Client: The target is a putative quinol monooxygenase from Acetobacter sicerae.

Target sequence: MSQIEVVAIVKVKPGKGDEAAAAMKACVVPSRAEATNHAYTPFRDLDAPETLVFIERWESRQALQDHLETSHFKNMAAILEPLLATPIEIHILQPV

Starting nanobody, numbered sequentially: EVQLVESGGGLVQAGGSLRLSCVASGIKIGNLPLAWYRQPPGNERDWVATIFLSSTNYADSVKGRFTVSRDNAKNTLYLQMNSLEPEDTATYYCWDKLQDIWGQGTLVTVSS

The predicted pose of the binder on its target:
């Protein structure tokens, strides 16, 4: 079983940082309740208030795919999409 | 088993159009981050386009000429290629970023 680390970078339009942060925060508890989740935490860049980041750990690539199909992810995505300045970046990582 | 199968390639004259399809099986493409890449003869694979949720992004060389889209009912990713140039000649691949799975590719040849 090969856990994966995930970084998702959410860049939003000027002035939308608080709204994006609220949407991301609302997704935390239900995402951490998924049996395959091992970490799920949103952060905000201290020097760029419209740049937000998820740092996540999932049991597998399949676990991450299943997460994208949950109602809590879809609800958050629906709120975030009109706020985005650029497409969300997803980086699927392993330790070096 | 997850599979991606590209089709729609062929020979086309410069200025022409083609639509490539990538049919997925074993997964639902839904809102997944999916991409098109191409490999020109004798060269490395180059990124062409990405779709994630409803957001799309394109390589500068194809922006304005190519459009990526998907049809969730058909579980299919598309690449509409317009105003084709000889430099677009390549084998085109679709890629599922989350599963790290590639299709087998479909050859596009653009003649002058």

Consultant: The structures here are models, so every effect on binding is a prediction rather than a measurement.

Client: What does F52W do to the nanobody?

Consultant: Predicted affinity falls sharply. F52, in CDR2, rests against the target's I88 and I90, a good hydrophobic match for a phenyl ring. With tryptophan, no reliable binding arrangement emerges, perhaps because the larger ring does not fit.

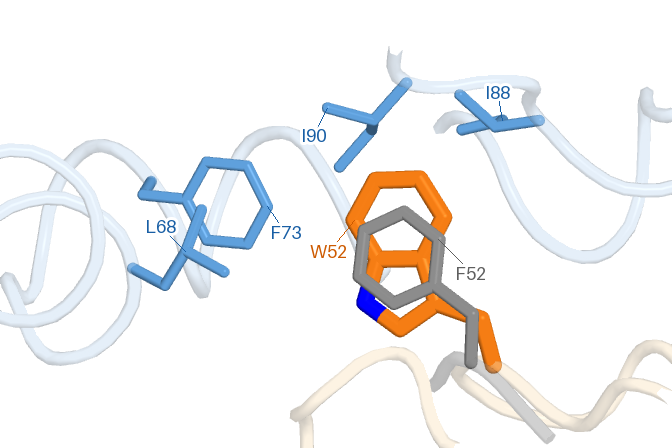
F52W near target L68, F73, I88 and I90, with the old side chain gray, the new one orange and target residues blue. Only one of the repeated predictions is pictured each time, with dashes for its possible hydrogen bonds; only those that persist from model to model count as bonds in the text.

Client: And Q99F, in CDR3?

Consultant: This mutant is a far poorer predicted binder. Q99 hydrogen-bonds to the target's Q62 and Q65, amide meeting amide on a helix. A phenyl ring cannot make such bonds, which may be why the complex becomes uncertain.

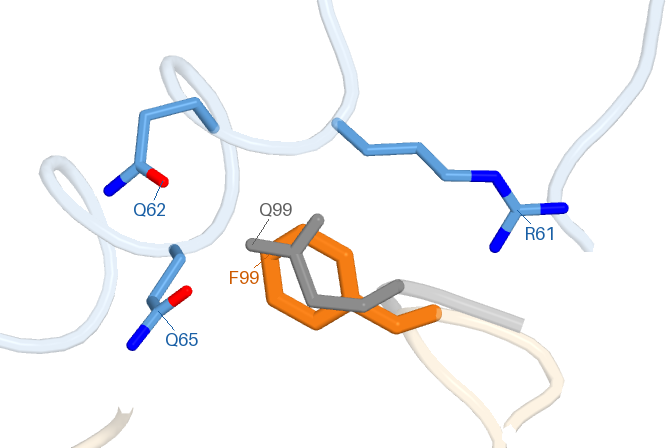
Q99F beside target R61, Q62 and Q65.

Client: How does K97F fare?

Consultant: Computed binding goes down steeply. K97 bonds through its backbone to the target's R61 and also donates a hydrogen bond to the backbone of target I90. Phenylalanine has no side-chain donor, a possible reason it cannot be placed with confidence.

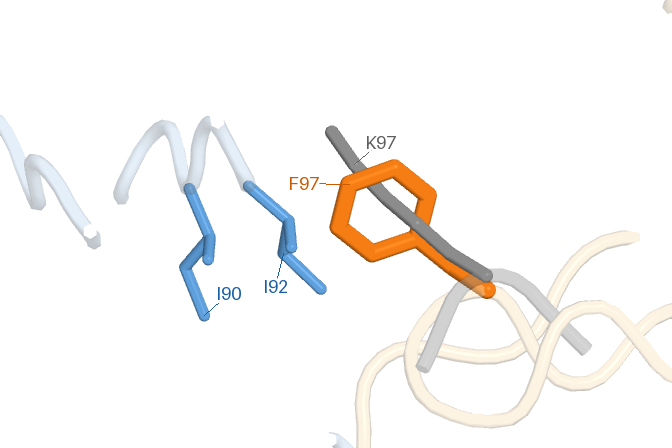
K97F beside target I90 and I92.

Client: What about D100I?

Consultant: It is predicted to impair binding severely. D100, in CDR3, only grazes the target's R61, yet the isoleucine mutant has no dependable pose. So faint a contact does not explain the loss.

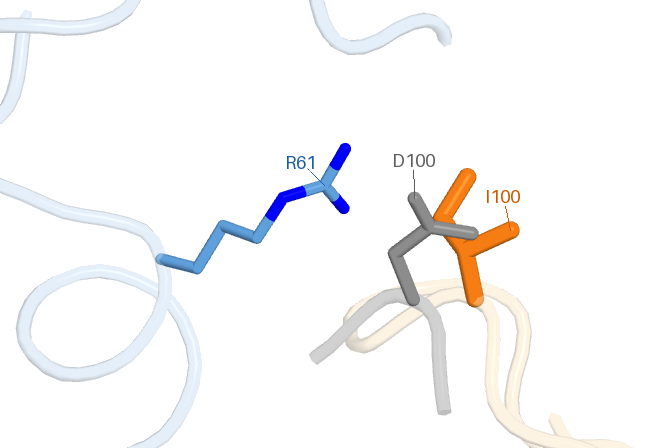
D100I near target R61.

Client: Suppose the swap is D100E, keeping the charge?

Consultant: That too is expected to reduce affinity greatly. Aspartate's light touch on target R61 gives way to an unresolved complex. Negative charge is evidently not enough, and the extra length may be awkward for the loop.

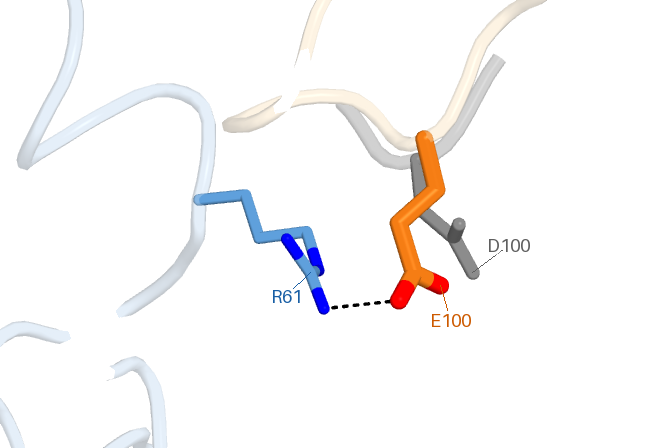
D100E near target R61.

Client: What happens with S54R, in CDR2?

Consultant: Predicted affinity holds about steady. S54 hydrogen-bonds to the target's E81 through both backbone and side chain. Arginine keeps the backbone bond and lies against E81, but the opposite charges bring no evident reward, so the starting design remains the current lead.

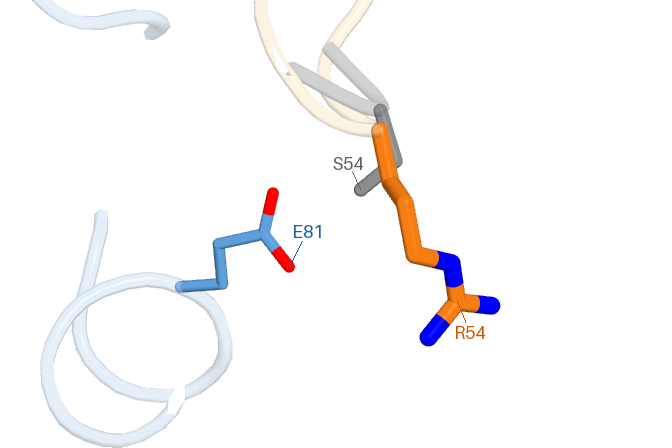
S54R beside target E81.

Client: And L32Y, in CDR1?

Consultant: Computed binding drops a long way. L32 leans on the target's Q65, whereas the tyrosine mutant finds no convincing placement. A long, rigid ring may crowd that helix.

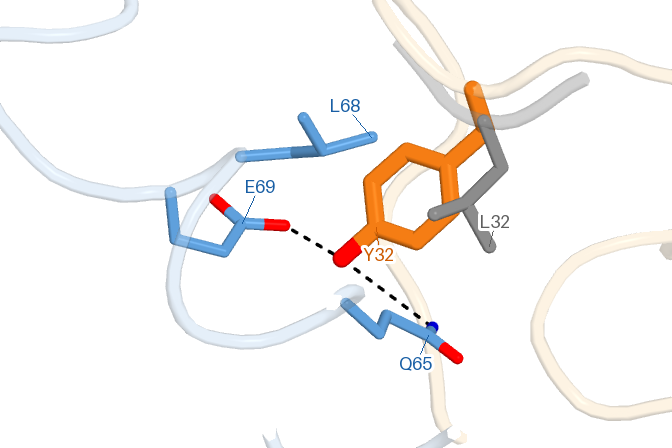
L32Y near target Q65, L68 and E69.

Client: Does D96N matter?

Consultant: Computed binding hardly moves. Aspartate and asparagine at this CDR3 position both just brush the target's Q65, so the charge seems dispensable. The swap is not kept.

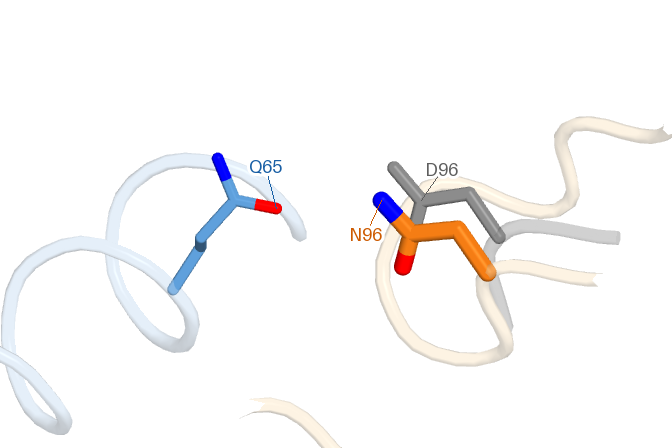
D96N near target Q65.

Client: What does L98I do?

Consultant: Predicted affinity rises, making this mutant the current lead. Like leucine, isoleucine at this CDR3 position bonds through its backbone to the target's R61 and nestles against L64, Q65 and L68. The nanobody's I27 also gains contact with Q65. Branching closer to the backbone may seat the loops better while preserving the hydrophobic fit.

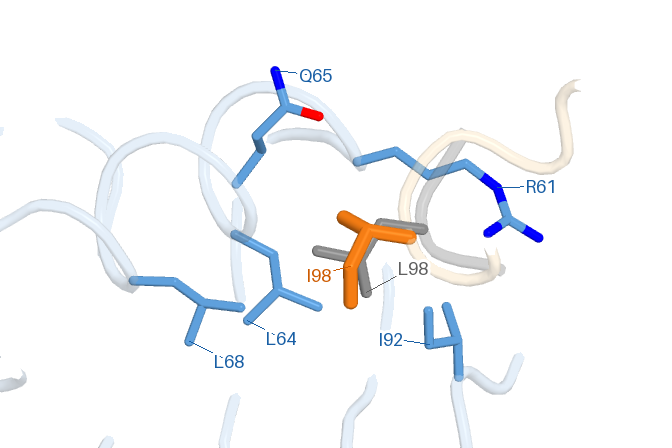
L98I among target R61, L64, Q65, L68 and I92.

Client: On that background, what about D100N?

Consultant: It is predicted to leave binding much as it is. Asparagine skims the target's R61 just as aspartate does, suggesting that size and shape count for more here than charge. D100 stays.

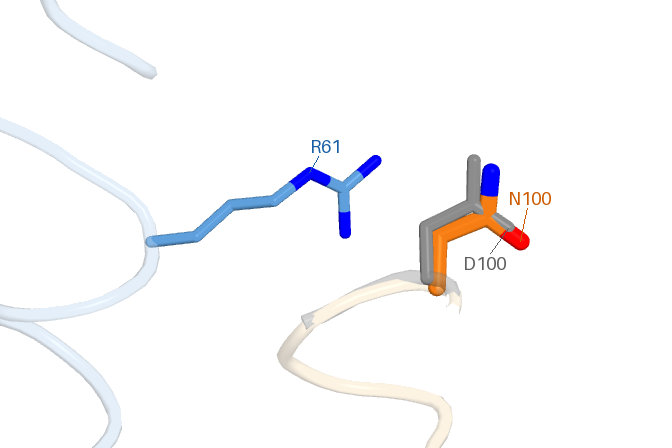
D100N near target R61.

Client: How does S54Y compare with the current lead?

Consultant: It is a poorer predicted binder. Tyrosine rests on the target's E81 but forfeits serine's hydrogen bonds to it. The contacts cannot tell us whether those bonds matter or the bulky ring is simply hard to accommodate. Serine stays.

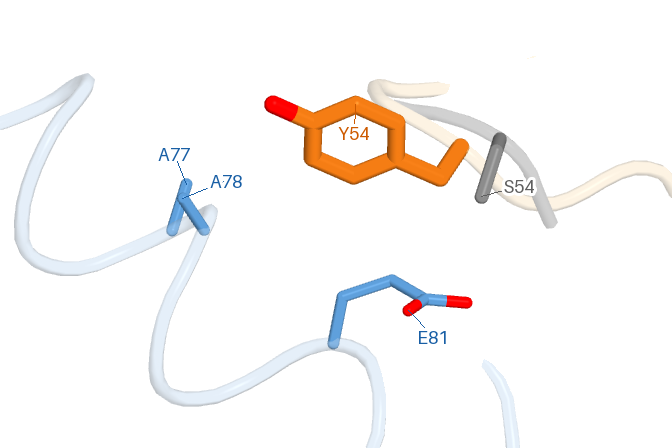
S54Y near target A77, A78 and E81.

Client: And N31M, in CDR1?

Consultant: This swap is expected to enhance affinity, and it joins L98I in the current lead. N31 hydrogen-bonds to the backbone of the target's L68; methionine instead spreads across L68, E69, F73 and K74. Meanwhile, the nanobody's L53 loses touch with F73, and its S54 settles against E81. A flexible, nonpolar side chain covering this partly hydrophobic patch is probably worth more than the lost bond.

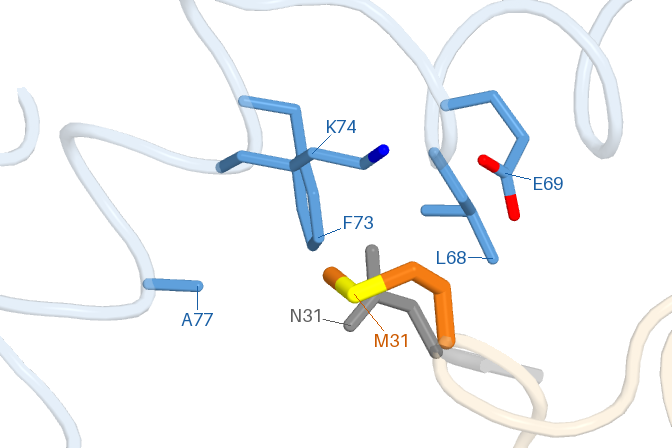
N31M among target L68, E69, F73, K74 and A77.

Client: What is the effect of I98A?

Consultant: Predicted affinity plunges. In the current lead, I98 fits against the target's L64, Q65, L68 and I90, with its backbone bonded to R61. Alanine yields no trustworthy complex, presumably because a methyl group cannot fill the space that leucine or isoleucine occupies.

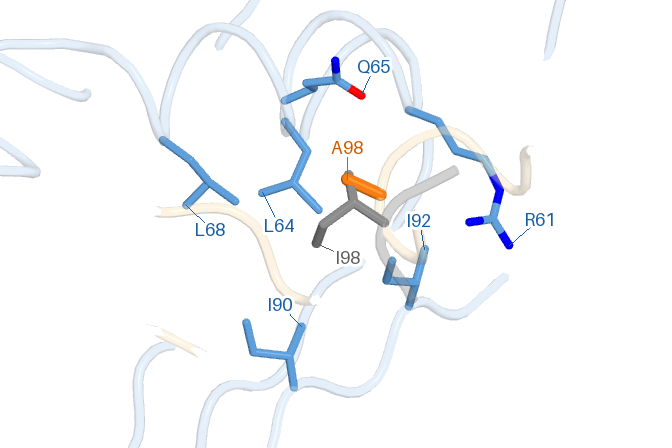
I98A among target R61, L64, Q65, L68, I90 and I92.

Client: How about K97H?

Consultant: Computed binding is about level with the current lead, which keeps lysine. Histidine preserves the backbone bond to target R61 and lies against I90 rather than hydrogen-bonding to it, while the nanobody's M31 loses contact with E69. So a ring can fit, and the I90 bond looks replaceable. Histidine may be tolerated because it is smaller and more polar than phenylalanine.

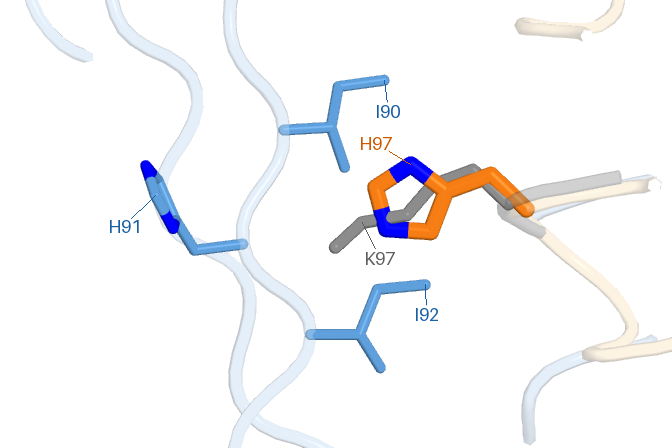
K97H beside target I90, H91 and I92.

Client: What comes of S54G?

Consultant: Computed binding goes up, and the current lead takes on this swap. Serine's hydrogen bonds and packing with target E81 dwindle to a glancing contact. The nanobody's L53 also lets go of E81, and its M31 of E69. These losses do not explain the gain, though glycine might let the loop adopt a more comfortable turn. They do suggest that tyrosine's trouble is something other than missing hydrogen bonds.

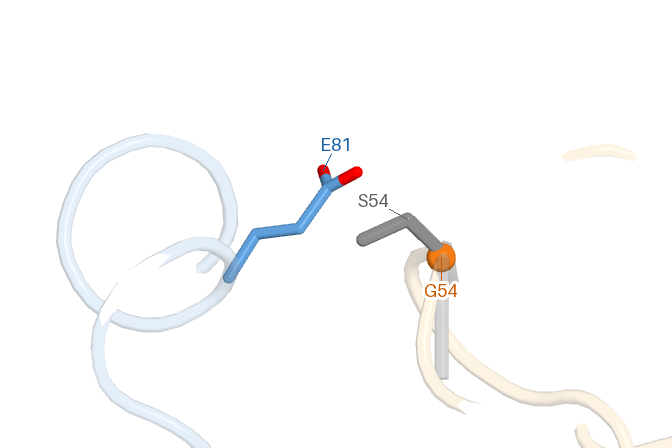
S54G beside target E81.

Client: And D100A?

Consultant: Predicted affinity is essentially unchanged, so aspartate remains. Alanine, like aspartate, scarcely reaches the target's R61. The position seems to accept short side chains, though the isoleucine and glutamate results come from a different background.

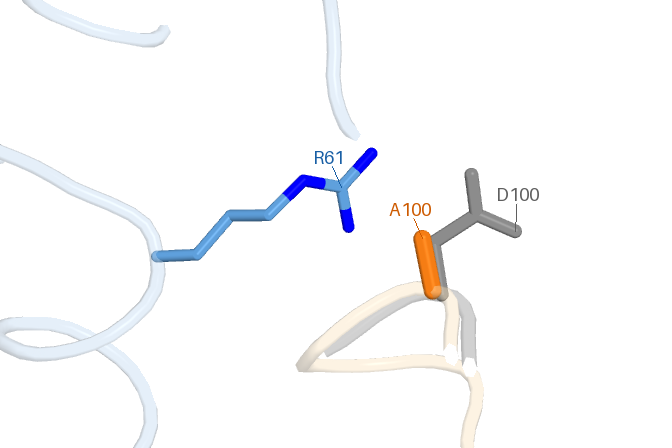
D100A near target R61.

Client: What does L53I do in CDR2?

Consultant: This mutant is a comparable predicted binder. In the current lead, L53 sits against the target's F73 and A77; isoleucine keeps that nonpolar contact and also reaches E81. The addition brings no clear benefit, and leucine stays.

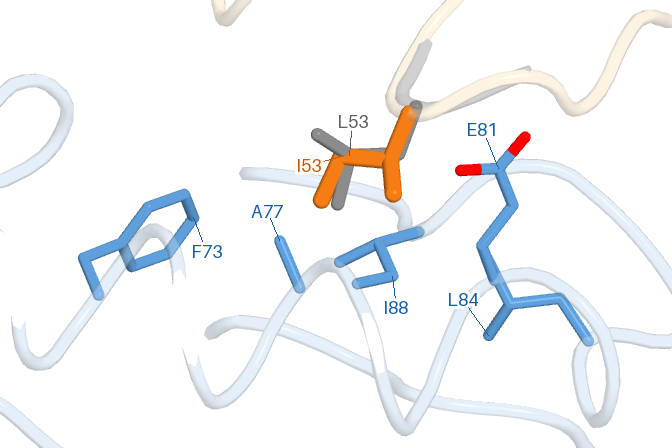
L53I near target F73, A77, E81, L84 and I88.

Client: What about K97H now that G54 is present?

Consultant: Again, computed binding shows no real change. This time histidine retains lysine's hydrogen bonds to target R61 and the I90 backbone, and also presses against I90. With or without the I90 bond it only matches lysine, so it is not carried forward.

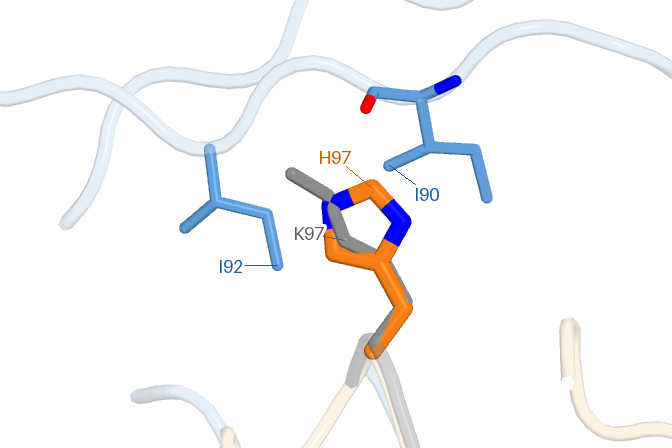
K97H beside target I90 and I92.

Client: And N57D, in CDR2?

Consultant: It is expected to have little effect on affinity, and N57 stays. Both residues lie against the target's P87, in a loop. Their shapes are similar, and proline offers no charge to pair with, which probably explains the tie.

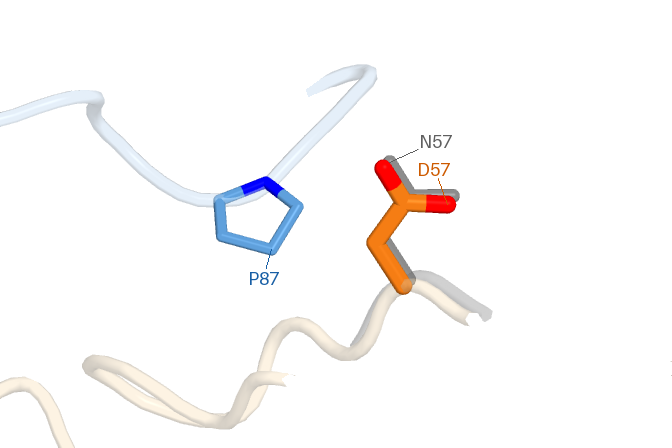
N57D beside target P87.

Client: Which design comes out best overall?

Consultant: The one carrying L98I, N31M and S54G. It is a far better predicted binder than the starting nanobody, and its interface is modeled with confidence.

Final sequence: EVQLVESGGGLVQAGGSLRLSCVASGIKIGMLPLAWYRQPPGNERDWVATIFLGSTNYADSVKGRFTVSRDNAKNTLYLQMNSLEPEDTATYYCWDKIQDIWGQGTLVTVSS

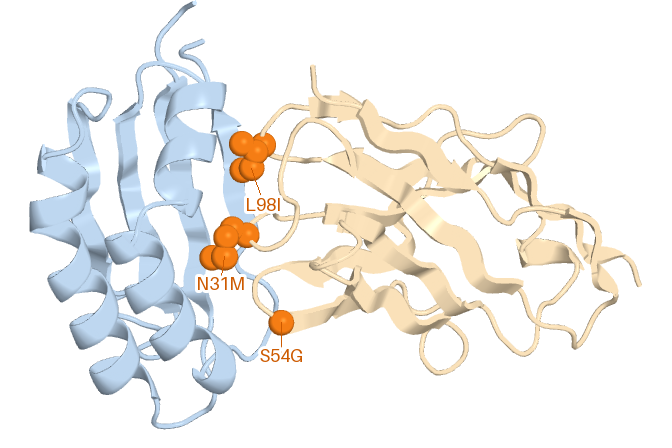
The whole final complex, with the target pale blue, the nanobody pale orange and side chains that differ from the start as orange spheres.

Client: So what does this target want from a binder?

Consultant: The predictions favor nonpolar side chains of the right size, flanked by polar anchors. In CDR3, that means I98 against the target's L64, Q65 and L68, Q99 hydrogen-bonding to Q62 and Q65, and lysine or histidine at 97 beside I90. The backbone at 97 and 98 holds target R61.

In CDR1, they favor M31 across the target's L68, F73 and K74, with I27 meeting Q65. In CDR2, they favor F52 on target I88 and I90, leucine or isoleucine at 53 on F73 and A77, and glycine at 54, even at the cost of hydrogen bonds to E81. The nanobody's T50, S55 and N57 line target P87.

The swaps to avoid, by these predictions, are bulkier rings at nanobody positions 32, 52 and 54, phenylalanine at 97 or 99, alanine at 98, and isoleucine or glutamate at 100. Exchanging aspartate and asparagine at 57, 96 or 100 makes little computed difference, so fit appears to matter more than charge at these edges.